The target is a bacterial stress responsive protein. Its site spans helical residues, many of them charged, and neighboring strands and loops. The binder is an antibody Fv. All structures and outcomes here are model predictions, unverified by measurement.

Target sequence: MLKHIVLWKIKNEFQGVPKYQLIQEFKEKLERLPELISDIIHLQVFVNFEGEGEQFCDICLFSIHADRDSLKRYDAHPEHQKVLSFAKNIVTERRVVDALS

Starting binder: VH: QVQLVQSGAEVVKPGASVKVSCKASGYDFTWYLMHWVRQAPGQGLEWIGSIDAGDGETNYAQKFQGRATLTVDTSISTAYMELSRLRSDDTAVYYCTRLDTLSGSSRRVWGKGTTVTVSS VL: DIVMTQTPLSLSVTPGQPASISCKSSQSLNEYTWRLRLSWYLQKPGQSPQSLIYKLSNRVSGVPDRFSGSGSGTDFTLKISRVEAEDVGVYYCGQSLNKRLTFGSGTKVEIK

The two are predicted to dock like this:
Amino acid sequence: MLKHIVLWKIKNEFQGVPKYQLIQEFKEKLERLPELISDIIHLQVFVNFEGEGEQFCDICLFSIHADRDSLKRYDAHPEHQKVLSFAKNIVTERRVVDALS
Amino acid sequence: QVQLVQSGAEVVKPGASVKVSCKASGYDFTWYLMHWVRQAPGQGLEWIGSIDAGDGETNYAQKFQGRATLTVDTSISTAYMELSRLRSDDTAVYYCTRLDTLSGSSRRVWGKGTTVTVSS
Amino acid sequence: DIVMTQTPLSLSVTPGQPASISCKSSQSLNEYTWRLRLSWYLQKPGQSPQSLIYKLSNRVSGVPDRFSGSGSGTDFTLKISRVEAEDVGVYYCGQSLNKRLTFGSGTKVEIK
């Protein structure tokens, strides 16, 4: 199975919405994906409870997919693209690890 | 905060159709799937189908294929379930339900139900 | 569609005693898939169903810790470690794979 790990940093504010609320909204949108995308074997979202400085990210996605082709279908899925369009407005940094196990 | 408000009770004749509405509030309506589930008196929960409020894609239980029609009107955040060629065994409470991911608990929010009675 | 088979169909339990409800699926799926899509619901008399357990074993906020869900393969279990009067109702397992939502037949829990 392929493990997909994504870390993001989030803006301090966007259109009057503070960072904490942006993070919660992003988490909610990510967590709906398993109902909509069958290529998701597993999905969890983690929010950094406390951290300061450049080394910390704000939110993490951990997902499991069957293989590379399944991950590609997930990436291209319209529901995933909707989340990416939302995330584009609020994300300042994105890091990814894809691992086979 | 998420609310699903269903239309009122219906009494209909065999052979007719009924259309039940479910008005949603408190979330981004086009981002979630809406399911329809019914419960006949004294019976368990029976899935009818689902509709993606974003693109109108539908899925139906085989039993309801060809009789049930699910639609949405995104301008008023409302989902509809129409059931045609009604029979006495279609008498049931009809629920709309959707996944709520607010607060990190993946729970379902259910409407109060719409009682549809098919009178002989 | 995946068929969910519940046993028993009814339980009559002395208050304070444990209860266990079994749910079996017609298909064996990957354990991670079940962890994502297997849920339990409670319908109290005269009410709409309400979520009890999500993602196989996670309690919905406000659900007492006497409720626990477990399982793998085709076999899933809801346990109530100590049944109380407020637990009366019909319990359903449900699964949400492939944009479908199918339920077990239900288990009625009553107090002796």

Numbering runs sequentially along each chain. H: and L: mark the binder's heavy and light chains, and unprefixed residues belong to the target. The starting binder is the first lead.

H:p.Asp52Asn + H:p.Thr101Ile in the binder: predicted to strengthen binding greatly. In CDR-H2, H:Asn52 hydrogen-bonds to Glu79, replacing a like-charge encounter, although H:Asp55 now sits near that glutamate. In CDR-H3, H:Ile101 gives up threonine's hydrogen bond to the Glu28 backbone but lies against Arg32 as well as Glu31, while H:Leu102 leaves Glu28. Relieved repulsion and broader packing may both contribute. This design becomes the current lead.

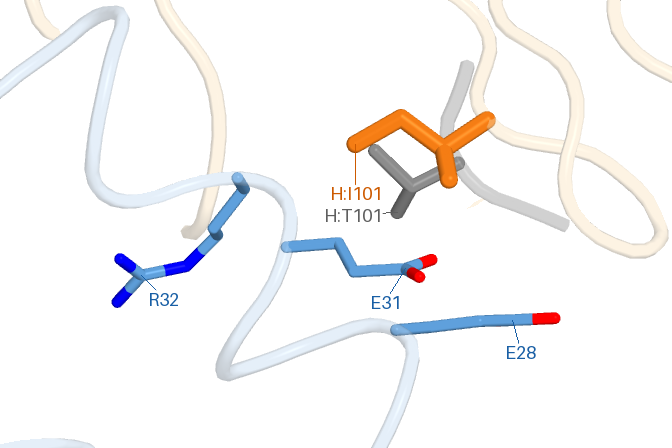
H:p.Thr101Ile beside Glu28, Glu31 and Arg32, with the old side chain gray, the new one orange and target residues blue. The close-ups each come from a single predicted structure, whose polar contacts are dashed; the text follows the consensus of the predictions, so the two can differ.

Relative to the current lead, H:p.Leu102Ser seems to favor complex formation in the model. The CDR-H3 leucine has no stable contact, and serine only grazes Glu28, so the contacts explain little. A small polar residue may suit this exposed spot. The change is carried forward.

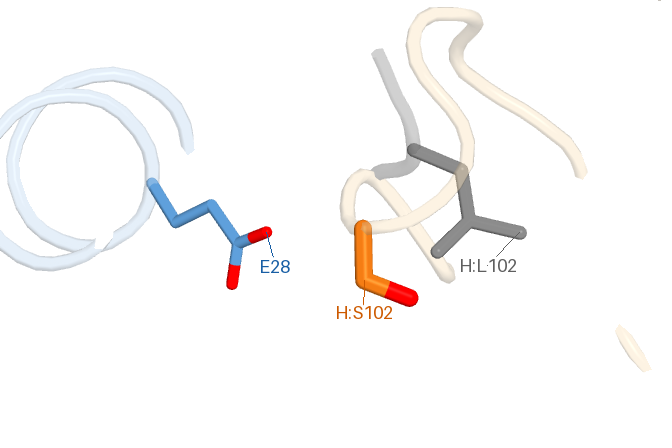
H:p.Leu102Ser with Glu28.

Think of H:p.Leu33Phe + H:p.Asn52Ser as a large predicted downgrade to binding. In the lead, H:Leu33 of CDR-H1 rests against Glu35 and Leu36, and H:Asn52 bonds to Glu79. The model cannot place this variant reliably, so crowding by phenylalanine remains a guess. The lead stands.

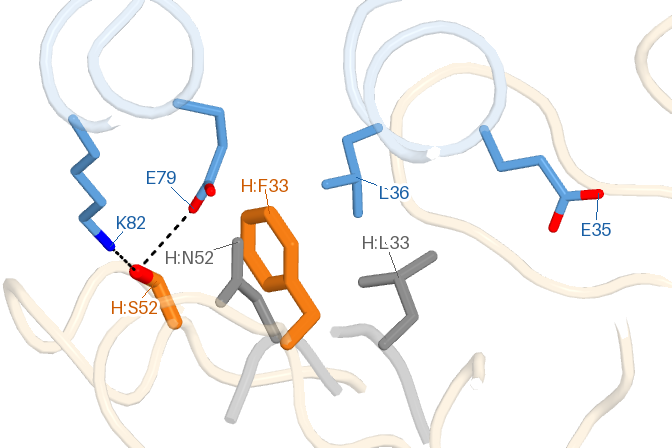
H:p.Leu33Phe + H:p.Asn52Ser with Glu35, Leu36, Glu79 and Lys82.

H:p.Asp55Ser is expected to leave binding about as it is. It removes the CDR-H2 negative charge near Glu79, and serine finds no lasting partner. That repulsion apparently costs little, and the change is not kept.

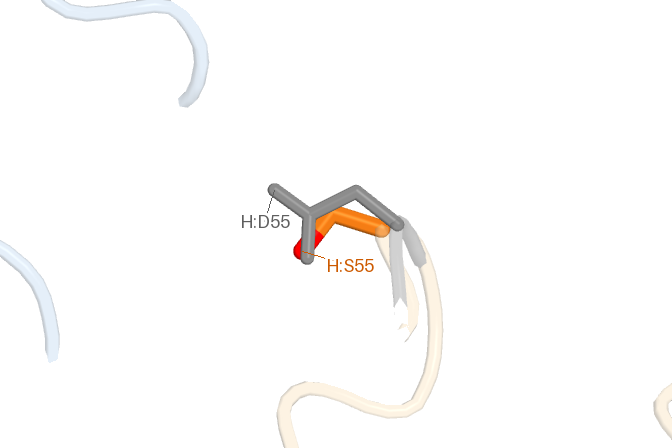
H:p.Asp55Ser, with no target residue near enough to draw.

Against the current lead, H:p.Ser103Gly + H:p.Arg107Val + L:p.Thr33Lys is computed to disfavor complex formation. Neither CDR-H3 position holds the target before or after, and CDR-L1 position 33 loses its faint touch on Ile41. The binder shifts: L:Trp34 takes over His42 and Ile64 from L:Tyr32, and H:Ile101 leaves Glu28, which it reaches in the lead. Glycine may loosen the loop, but no change is isolated, and none is kept.

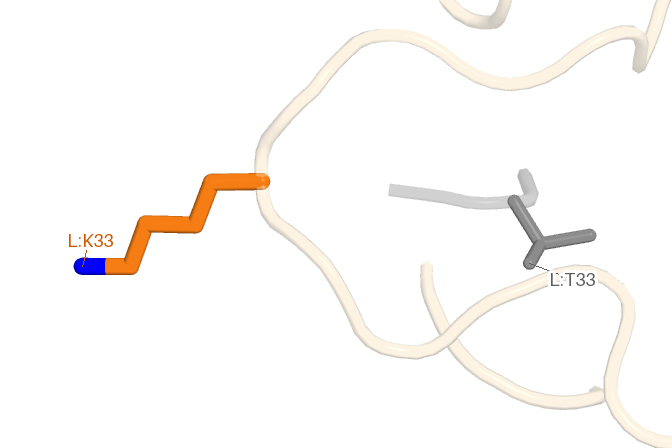
L:p.Thr33Lys, with the old binder overlaid on the new pose and no target residue in range.

Think of H:p.Arg108Val as a major downgrade to predicted binding. Valine cannot replace this CDR-H3 arginine's salt bridge with Glu35. The pose moves, H:Leu99 loses Glu35, and H:Ile101 loses Glu28 and Glu31. New contacts with Phe86, His42 and Ile41 do not compensate, suggesting that the bridge anchors the loop. Arginine stays.

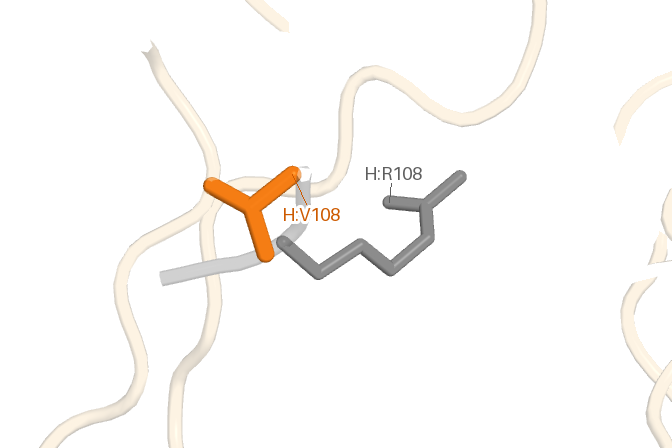
H:p.Arg108Val, with the old binder overlaid on the new pose and no target residue in range.

H:p.Leu33Arg + H:p.Ser102Asn + L:p.Thr33Val: predicted to weaken binding sharply. H:Arg33 still lies against Glu35 but forms no salt bridge and loses Leu36, as does L:Lys99. H:Asn102 drifts off Glu28, while L:Val33 brushes Ile41 as threonine does. Uncovering the hydrophobic Leu36 is a plausible cause, though unproven. The lead is unchanged.

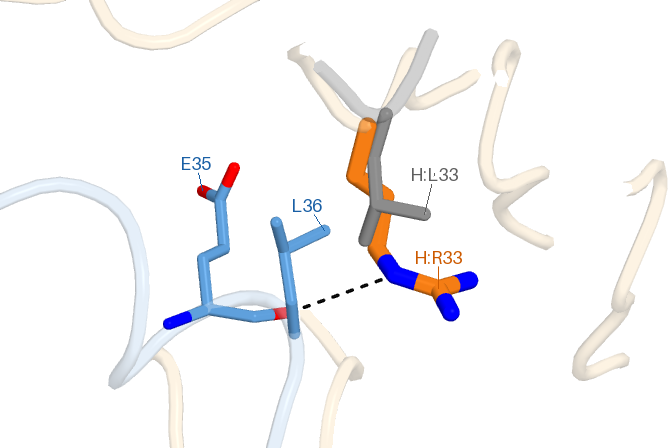
H:p.Leu33Arg with Glu35 and Leu36.

Relative to the current lead, H:p.Ile101Asp seems to disfavor the modelled complex. Isoleucine covers Glu28, Glu31 and Arg32, whereas aspartate only skims Glu31. H:Arg107 gains a salt bridge with Glu28 and H:Ser103 a backbone hydrogen bond with Glu31, but Glu35 loses H:Arg108 and H:Leu99 and now faces H:Asp100. An acid among these glutamates probably unsettles the loop. Isoleucine stays.

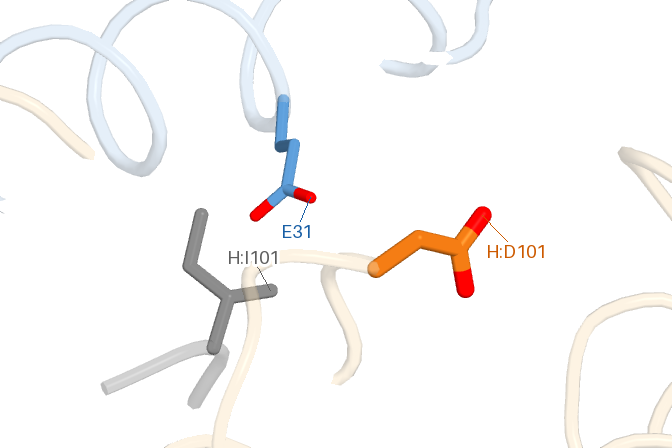
H:p.Ile101Asp with Glu31, the old binder overlaid on the new pose.

Think of H:p.Trp31Ser + H:p.Ser102Arg as a predicted downgrade. The CDR-H1 tryptophan spans Lys29, Arg32, Lys82 and Val83, with a backbone hydrogen bond to Arg32. Serine retains only packing against Arg32, and H:Thr30 loses its backbone bond with Lys82. H:Arg102 merely grazes Glu28, like serine, so the missing ring is the likelier cause. Neither change is kept.

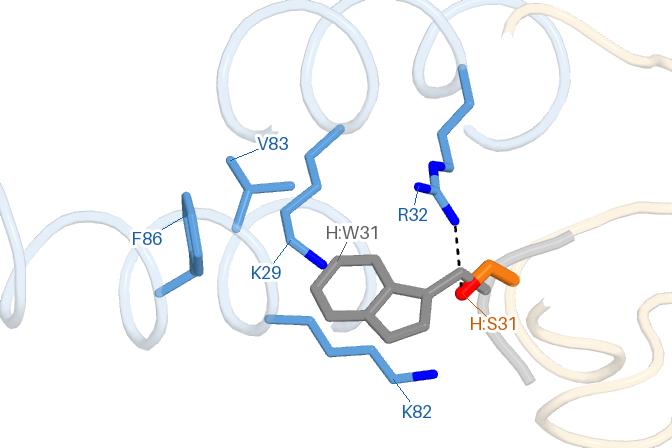
H:p.Trp31Ser with Lys29, Arg32, Lys82, Val83 and Phe86.

L:p.Asn98His is predicted to leave binding roughly as is. In CDR-L3, asparagine just reaches Ser38, while histidine leans on it and forms a hydrogen bond. The added contact brings no clear gain, and the lead stands.

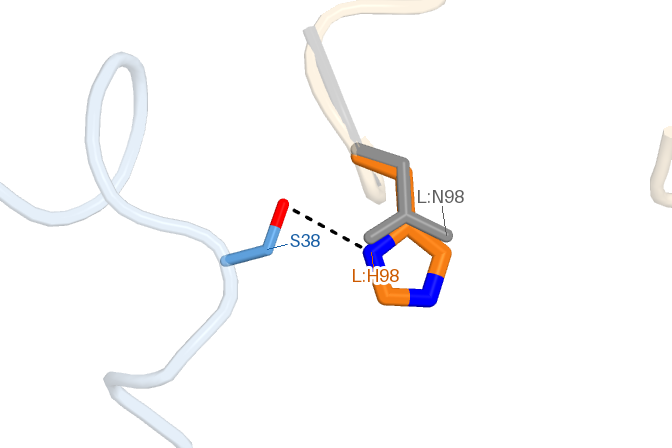
L:p.Asn98His with Ser38.

Compared with the current lead, H:p.Asn52Ser + L:p.Tyr32Asn is expected to disfavor complex formation. The shorter H:Ser52 loses the hydrogen bond to Glu79. In CDR-L1, tyrosine covers Met1, His42 and Ile64, whereas asparagine meets only Ile41. L:Arg37 gains a bond to the Ile37 backbone, apparently too little to offset the losses. Both changes are dropped.

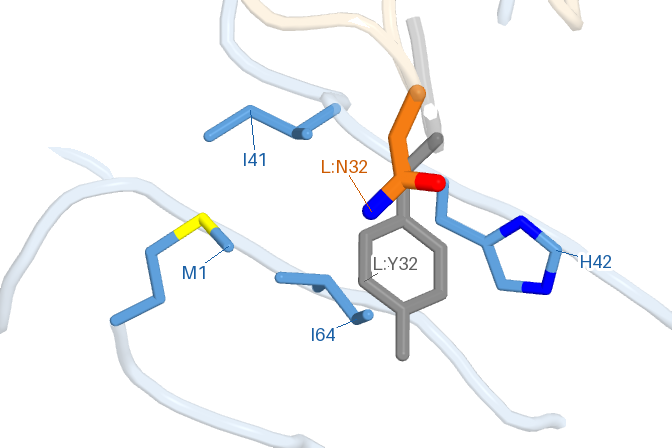
L:p.Tyr32Asn with Met1, Ile41, His42 and Ile64.

Think of H:p.Tyr32Leu + H:p.Leu33Ile + L:p.Tyr32Arg as a steep downgrade in modelled binding. The changes replace residues lying against Arg32, against Glu35 and Leu36, and against the Met1, His42 and Ile64 patch, respectively. No trustworthy pose emerges, so there are no new contacts to explain the result. The lead holds.

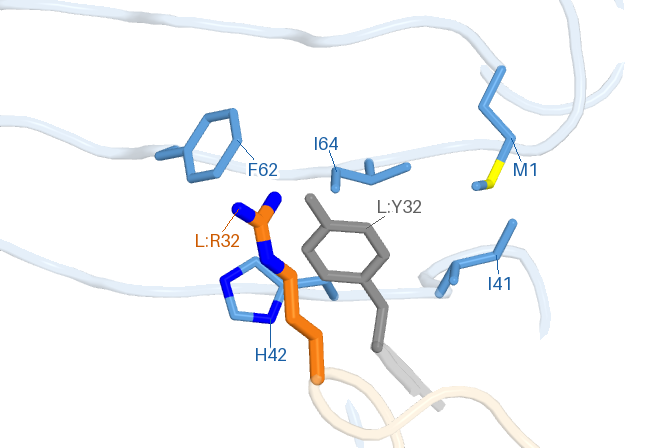
L:p.Tyr32Arg with Met1, Ile41, His42, Phe62 and Ile64.

L:p.Trp34Leu: predicted to make little difference to binding. Neither side chain engages the target steadily from this CDR-L1 position, so the ring appears dispensable in this pose. The change is not adopted.

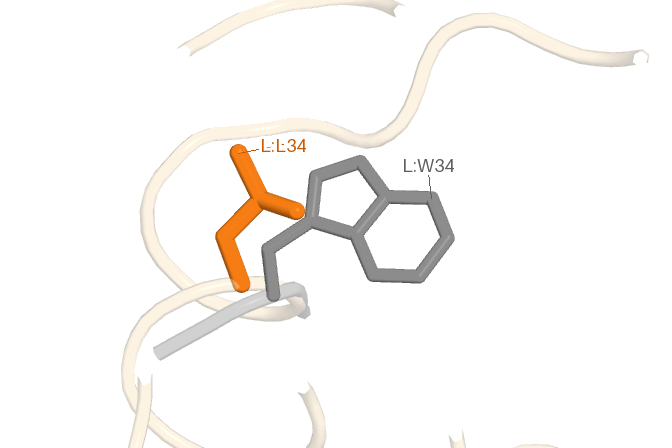
L:p.Trp34Leu, with no target residue near enough to draw.

Relative to the current lead, H:p.Arg107Val + L:p.Thr33Lys + L:p.Leu36Asp seems to favor the predicted complex. In CDR-L1, leucine rests on Pro34 and His42. Aspartate gives up Pro34, stays against His42, and hydrogen-bonds to both His42 and the Leu43 backbone. L:Lys33 settles against Ile41, L:Arg37 gains a bond to the Ile41 backbone, and H:Val107 makes no stable contact. The first two changes fared worse alongside H:p.Ser103Gly, which points toward the aspartate without isolating it. All three enter the current lead.

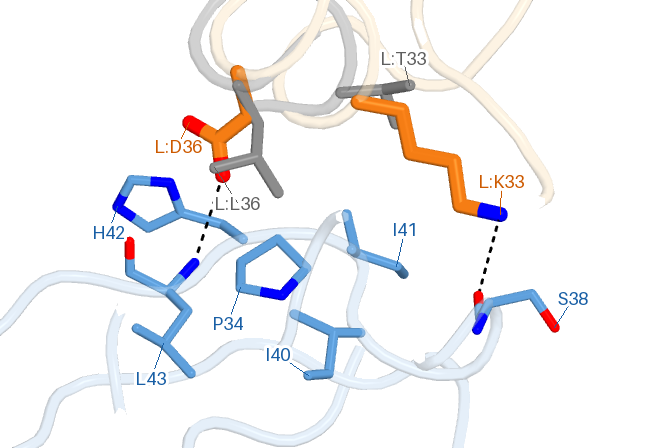
L:p.Leu36Asp + L:p.Thr33Lys with Pro34, Ile41, His42 and Leu43.

Think of H:p.Ser102Asp + L:p.Lys33Pro + L:p.Arg37Trp as a large predicted downgrade. H:Asp102 brings negative charge beside Glu28, which loses its hydrogen bond with H:Tyr32 and its contact with H:Ile101. L:Pro33 lets go of Ile41. L:Trp37 rests on Pro34 but forfeits arginine's hydrogen bonds to the backbone of Pro34, Ile40 and Ile41. Any of these could hurt, and the lead stands.

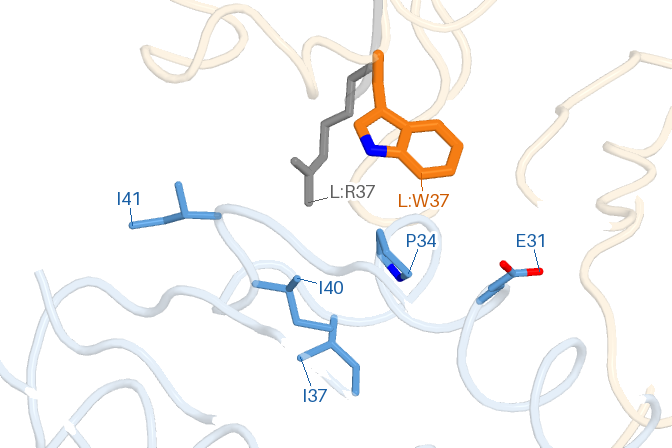
L:p.Arg37Trp with Glu31, Pro34, Ile37, Ile40 and Ile41.

The best design overall carries H:p.Asp52Asn + H:p.Thr101Ile + H:p.Leu102Ser + H:p.Arg107Val + L:p.Thr33Lys + L:p.Leu36Asp. It is predicted to bind far better than the start, with a confidently modelled interface.

Final binder: VH: QVQLVQSGAEVVKPGASVKVSCKASGYDFTWYLMHWVRQAPGQGLEWIGSINAGDGETNYAQKFQGRATLTVDTSISTAYMELSRLRSDDTAVYYCTRLDISSGSSVRVWGKGTTVTVSS VL: DIVMTQTPLSLSVTPGQPASISCKSSQSLNEYKWRDRLSWYLQKPGQSPQSLIYKLSNRVSGVPDRFSGSGSGTDFTLKISRVEAEDVGVYYCGQSLNKRLTFGSGTKVEIK

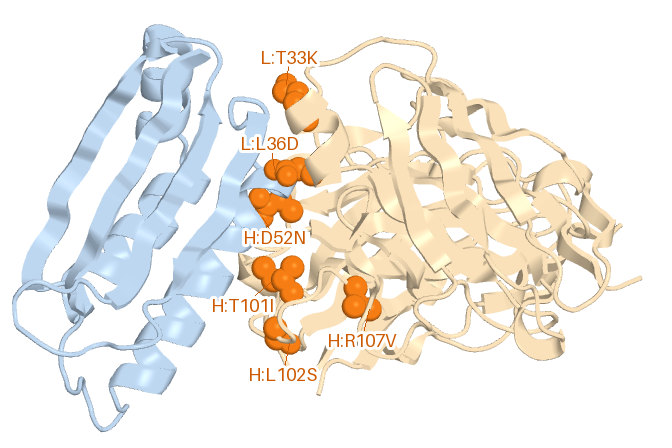
The final complex, with the target pale blue, the binder pale orange and side chains that differ from the start as orange spheres.

Against the helices, the predictions favor arginine at H:108 to pair with Glu35 and hydrophobic isoleucine at H:101 over Glu28, Glu31 and Arg32, both supported by single changes. A small neutral serine suits H:102. Combined changes suggest keeping tryptophan at H:31, leucine at H:33 over Leu36, and a neutral amide at H:52 facing Glu79. H:Asp28 with Lys29 and H:His35 with Glu35 are also part of the interface, though untested.

On the strands and loops, the predictions lean toward an aromatic ring at L:32, a short hydrogen-bond acceptor at L:36, and arginine at L:37 to engage the target backbone. They argue against acids at H:101 and probably H:52 and H:102, and against changes that pull CDR-H3 off Glu35. The substitutions tried at H:55, L:34 and L:98 offer little predicted gain.